Q: The target is a nucleotidyltransferase domain-containing protein from Acidobacteriaceae.

Target sequence: MRLTMLTAEQVRSTLETLSPTEEKVDLAVRTAIEIARPSRVILFGSWPRGEARWDSDLDLAVLVEDEYEAEIPLRRRQLRRKLDEIPMSIDLVFTTESCAKSFLDSINSIYFKILREGKTVYERDVSNQSANSAA

Starting nanobody: EVQLVESGGGLVQAGESLRLSCAASGSIGYSFFMGWYRQPPGKQREGVAAIVNYGDTSYAESVKGRFAISKANAKNTVYLQMNSLRPEDTAVYYCKVEINGKDYWGQGTQVTVSS

Computed backbone of the complex, before any changes:
């Protein structure tokens, strides 16, 4: 493989095609719901604060009920593969509800940022569990 | 529309093996996730092992190296091979098959492991 020298402008232009947009974020969230079948999906970091830049990552948290902990390695791997098809840089946190809650007292914890500062964009309706997992 | 029937449970001594089967009445070829879950006496149901339609597997830490999940698509059957059983593996074991975003669960089969 030949390495090509890129100018600063060529690097910036390439990176701008990876910028977050509402359409890409919606696709990422829908993909997470379908693949991970989560209890919650939470956006955190700059995007939900309206502070995202052209070079920002999307910070995406996917939480599942503790009962599904053993599925996480398989669902995370599959979700990662599908998210990589979206032309956007996505930082994925994938864990259980109880694990995330266990770190709520640490203001520097990523779970504090997720649970205290994040925006929940999907939450499973526990009153009708069999019908809602496909959204 | 898919019905699942677990079998192969029973009473065994610690260190012995059992093989659980989960037979489906419909095709499991569309299933994205298939798995085994267990509910110990007086505790919440917990995941044990999962397999996806392309063959990758995942296990709870407490059963890694002792349990193996597999499937036979031609027989519409998911298996759980349980080796080196321990008293703490005592539970009702359920299989789950996910088809088109919907979960189908079996009725459960009792596994009891005595010391």

A: All structures and binding effects described here are computed, not measured.

Q: Numbering the nanobody straight along its chain, what does F33→I in CDR1 do?

A: It scores above the start. Phenylalanine lies against L74 and R75 on a target helix, and isoleucine keeps both contacts while adding the target's E71. The smaller, branched side chain may fit this surface more closely. This variant becomes the working design.

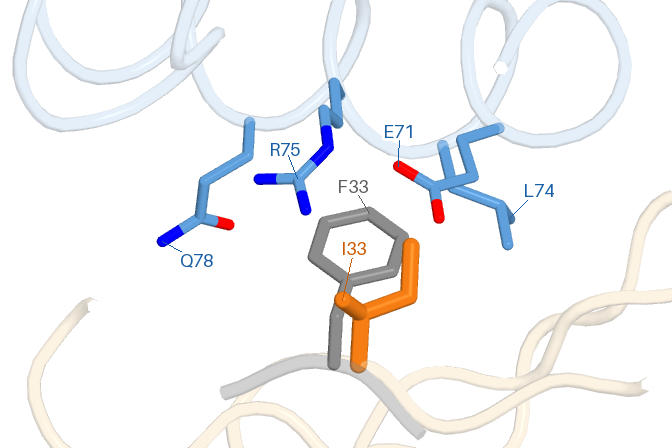
F33→I beside target E71, L74, R75 and Q78, with the old side chain gray, the new one orange and target residues blue. In every panel, a dashed line is a polar contact in that particular model; the text counts only contacts that most of the models share.

Q: What about I33→M, with V52→M/S58→G in CDR2?

A: That comes out far behind in the prediction, with no reliable binding pose. All three original residues touch target L74, and S58 also hydrogen-bonds to the backbone of target A70. Glycine has no side chain to offer there, though the swaps' effects can't be separated.

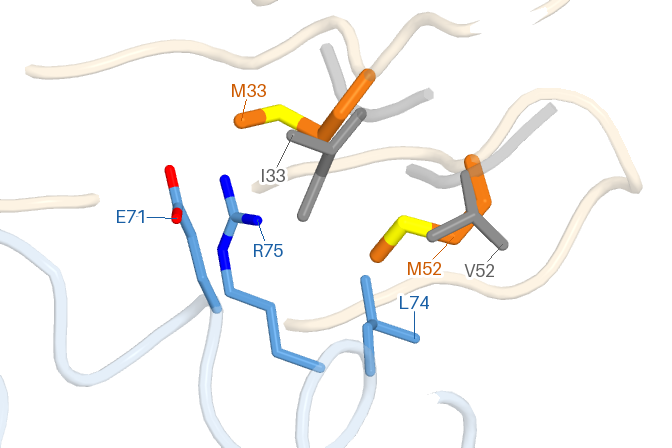
I33→M/V52→M near target E71, L74 and R75, overlaid on the earlier pose.

Q: And F32→Y/A50→Y/E98→D, one in each CDR?

A: By the model, it is much less likely to bind, and its placement is uncertain. In the working design, F32 rests on target R75 and Q78, A50 on E71, and E98 forms salt bridges with R37 and R75. Tyrosine may crowd the alanine's space, or the shorter aspartate may fall short of the arginines.

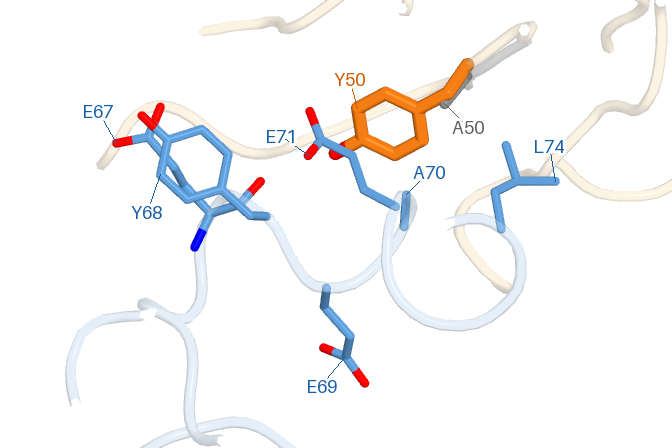
A50→Y near target Y68, A70, E71 and L74, overlaid on the earlier pose.

Q: How does I51→Y in CDR2 fare alone?

A: It scores far below the working design. Either side chain only grazes target L74, but the binder's F32 loses its contact with Q78, and S58 its contact with L74. The larger ring may disturb how the loops sit.

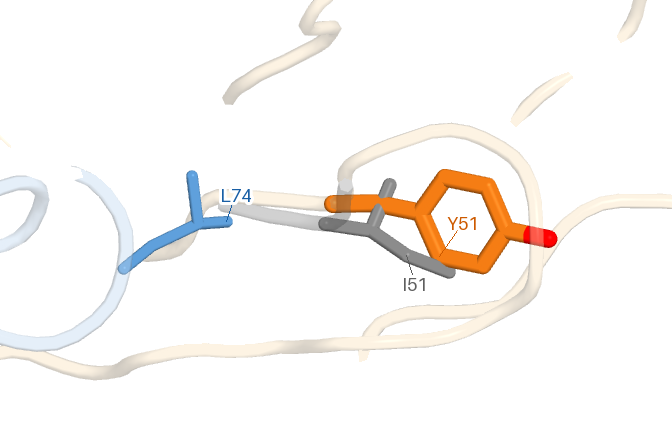
I51→Y with target L74.

Q: Suppose the swaps are I51→W/S58→M, plus K102→Q in CDR3?

A: The variant falls far behind in the prediction and has no dependable pose. I51 and K102 only brush target L74 and R37, respectively. Tryptophan could repeat the trouble seen with tyrosine, while methionine removes the hydroxyl that S58 holds near target A70.

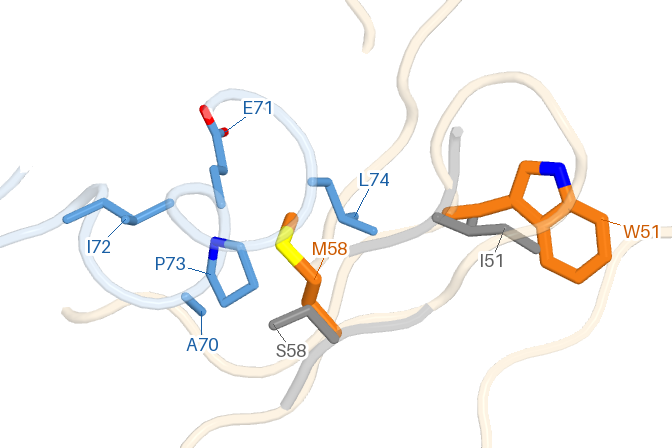
S58→M/I51→W near target A70, P73 and L74, overlaid on the earlier pose.

Q: What happens with F32→L/D56→L/S58→R?

A: Binding is much less likely, by the model, which cannot settle on a pose. D56 in CDR2 normally forms a salt bridge with target R77. Leucine removes that charge, and arginine at 58 brings a positive one nearby. Losing the F32 ring may matter too.

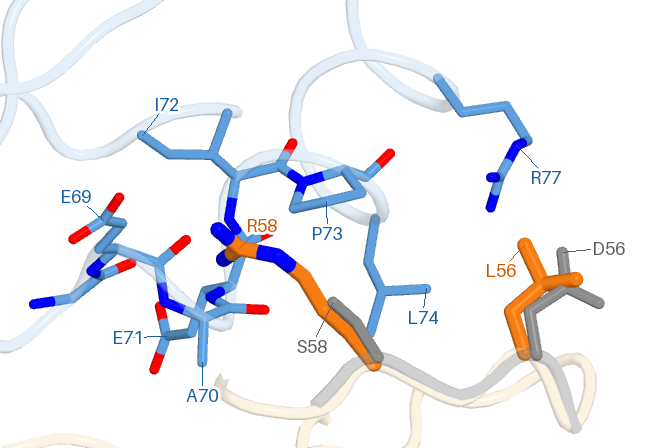
S58→R/D56→L near target A70, P73, L74 and R77, overlaid on the earlier pose.

Q: And S58→M/Y59→R in CDR2, with D103→T in CDR3?

A: This scores far lower, and no trustworthy complex emerges. Y59 has only marginal contact with target A70, but D103 pairs with target R37. Threonine cannot form that salt bridge, a plausible cost alongside the loss of serine at 58.

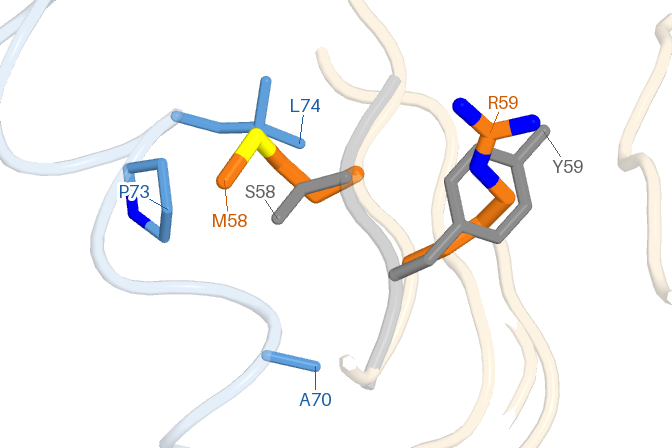
S58→M/Y59→R near target A70, P73 and L74, overlaid on the earlier pose.

Q: What does K96→Y in CDR3 do?

A: This single swap leaves the design far behind in the prediction, without a clear pose. K96 forms a salt bridge with target E71, despite lying near the positively charged R75. Tyrosine removes both attraction and repulsion and adds a rigid ring. The result suggests that lysine's charge, its slim shape or both are valuable here.

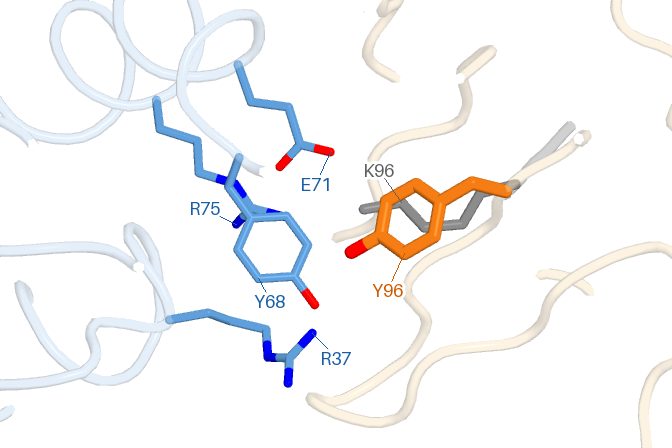
K96→Y with target R37, Y68, E71 and R75.

Q: How about D56→Q?

A: It is far less likely to bind, by the model, and cannot be placed reliably. Glutamine is still polar, but it is longer and lacks the negative charge that pairs with target R77. With nothing else changed, this points to that salt bridge as an important anchor.

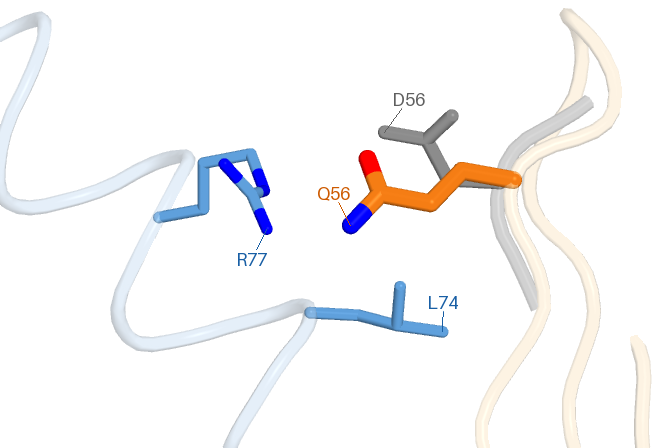
D56→Q with target L74 and R77.

Q: What comes of I33→V/Y54→W/K96→R?

A: The variant scores well below the working design. Valine keeps target E71 but no longer reaches L74 or R75. Arginine preserves the salt bridge to E71, yet now sits near target R37 as well as R75. In CDR2, Y54 skims target Q78 and R81, and tryptophan only Q78. Lost packing and added repulsion are both plausible causes.

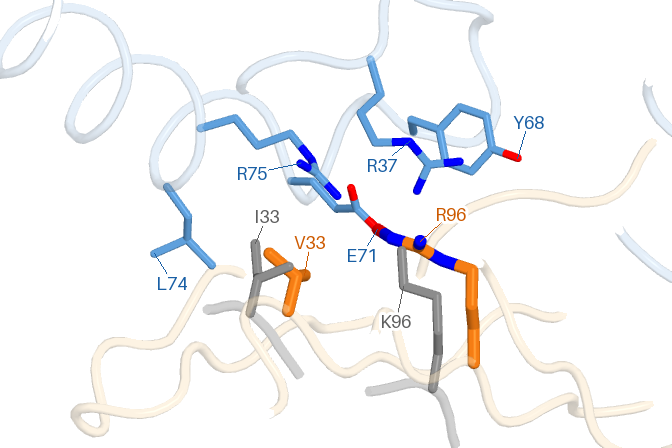
K96→R/I33→V with target R37, E71, L74 and R75.

Q: And I33→H/V52→M/S58→Y?

A: The prediction puts it far behind, with its pose unresolved. These swaps again alter three residues that touch target L74. Histidine is a polar replacement for isoleucine, and tyrosine may be too large for serine's place by target A70 and P73.

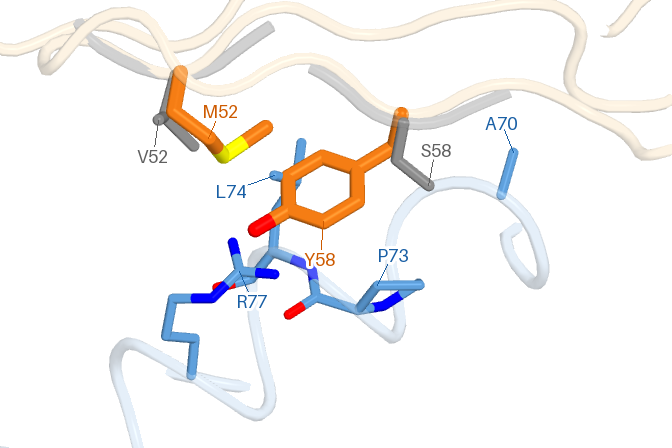
S58→Y/V52→M near target A70, P73, L74 and R77, overlaid on the earlier pose.

Q: Where does D56→A/Y59→Q/E98→M land?

A: It scores far below the working design and yields no firm pose. Besides changing the peripheral Y59, it removes the two acids that pair with target R77, R37 and R75. That probably makes a poor match for so arginine-rich a surface.

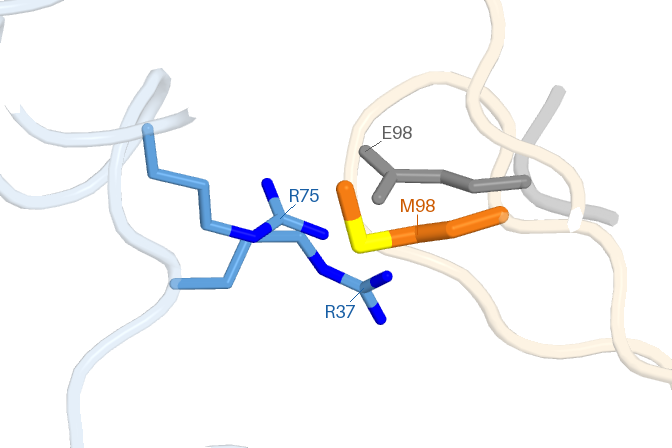
E98→M near target R37 and R75, overlaid on the earlier pose.

Q: What about Y59→V alone?

A: It comes out about level in the prediction. Valine, like tyrosine, makes only glancing contact with target A70, so the ring seems to contribute little. The working design still carries only F33→I.

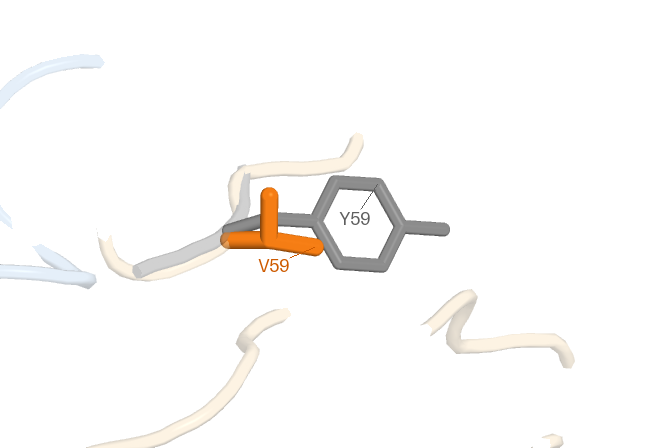
Y59→V, with no target residue close enough to draw.

Q: How does I33→N/A50→M/Y54→F do?

A: The model finds it much less likely to bind and gives no convincing pose. Asparagine puts a polar amide where isoleucine meets target L74, and methionine needs more room than alanine beside target E71. Either seems a likelier cause than the hydroxyl lost at 54, on the fringe of the interface.

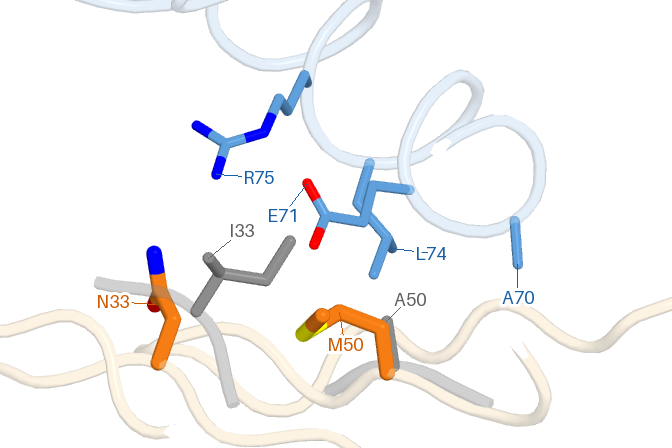
I33→N/A50→M near target A70, E71, L74 and R75, overlaid on the earlier pose.

Q: And S58→M with G101→V/D103→W in CDR3?

A: That scores much lower, with no secure placement. G101 hydrogen-bonds through its backbone to target R37, which D103 also engages. Valine may distort the loop, and tryptophan cannot make the salt bridge. Methionine at 58 could contribute as well.

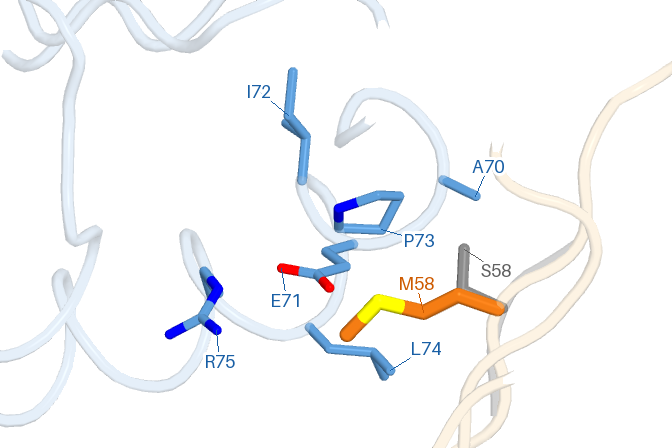
S58→M near target A70, P73 and L74, overlaid on the earlier pose.

Q: What does F32→L/S58→H/D103→P give?

A: It trails far behind in the prediction, and the pose is undetermined. The swaps remove the ring against target R75 and Q78, put a ring beside A70, and give up the charge facing R37. Proline may also constrain the CDR3 backbone. None can be singled out.

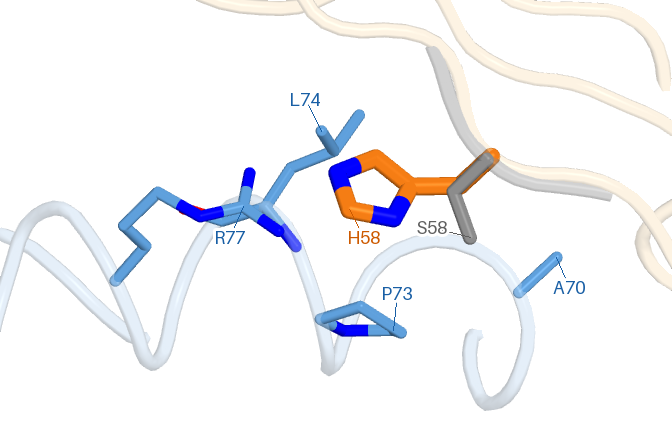
S58→H near target A70, P73, L74 and R77, overlaid on the earlier pose.

Q: And S31→A in CDR1, with V52→M/S58→N?

A: This scores above the working design and replaces it. Methionine keeps valine's contact with target L74 and extends to Q78. Asparagine, like serine, hydrogen-bonds to the backbone of target A70 and lies against P73 and L74. Neither residue at 31 touches the target consistently.

The added reach at 52 may explain the gain, but no variant isolates it. V52→M also appears in two variants that score far lower, both with different residues at 33 and 58, so its value may depend on those neighbours.

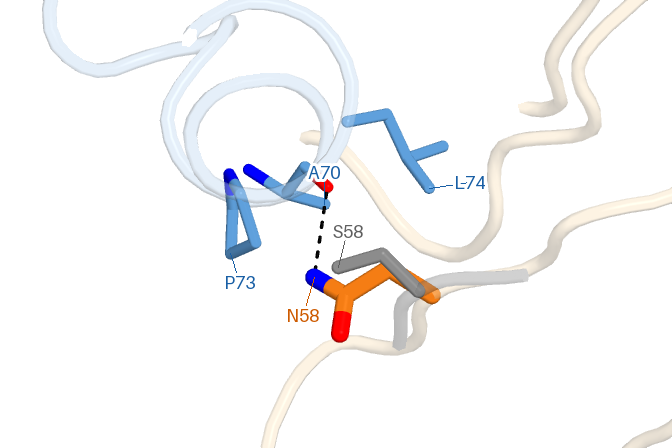
S58→N with target A70, P73 and L74.

Q: Which design is best overall?

A: The one carrying S31→A/F33→I/V52→M/S58→N. It comes out ahead of the start in the prediction, and its modelled interface is moderately confident.

Final nanobody: EVQLVESGGGLVQAGESLRLSCAASGSIGYAFIMGWYRQPPGKQREGVAAIMNYGDTNYAESVKGRFAISKANAKNTVYLQMNSLRPEDTAVYYCKVEINGKDYWGQGTQVTVSS

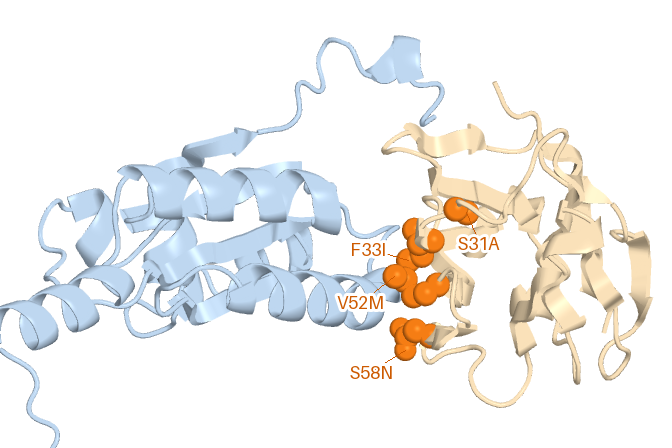
The whole final complex, with the target pale blue, the binder pale orange and side chains that differ from the start as orange spheres.

Q: What does this target want from a binder?

A: The predictions favor nonpolar packing around its helical L74, flanked by matched charges. The binder's I33 and M52 supply that packing, with F32 against target Q78 and a small A50 against E71. At 58, the favored designs have a compact polar residue, serine or asparagine, that hydrogen-bonds to the backbone of target A70.

For charge, they keep D56 facing target R77, K96 facing E71, E98 between R37 and R75, and D103 facing R37, which G101 also holds through its backbone. The binder's framework contributes too, though no variant tests it: Y37 meets target Y68 and E71, while R45 and G47 engage E67.

The clearest things to avoid, each tested alone, are glutamine at 56 and tyrosine at 51 or 96. Removing the CDR3 acids, enlarging A50, making 33 polar and putting bulk at 58 also look unfavorable, but only on evidence from combined swaps. Position 59 tolerates valine, with no predicted gain.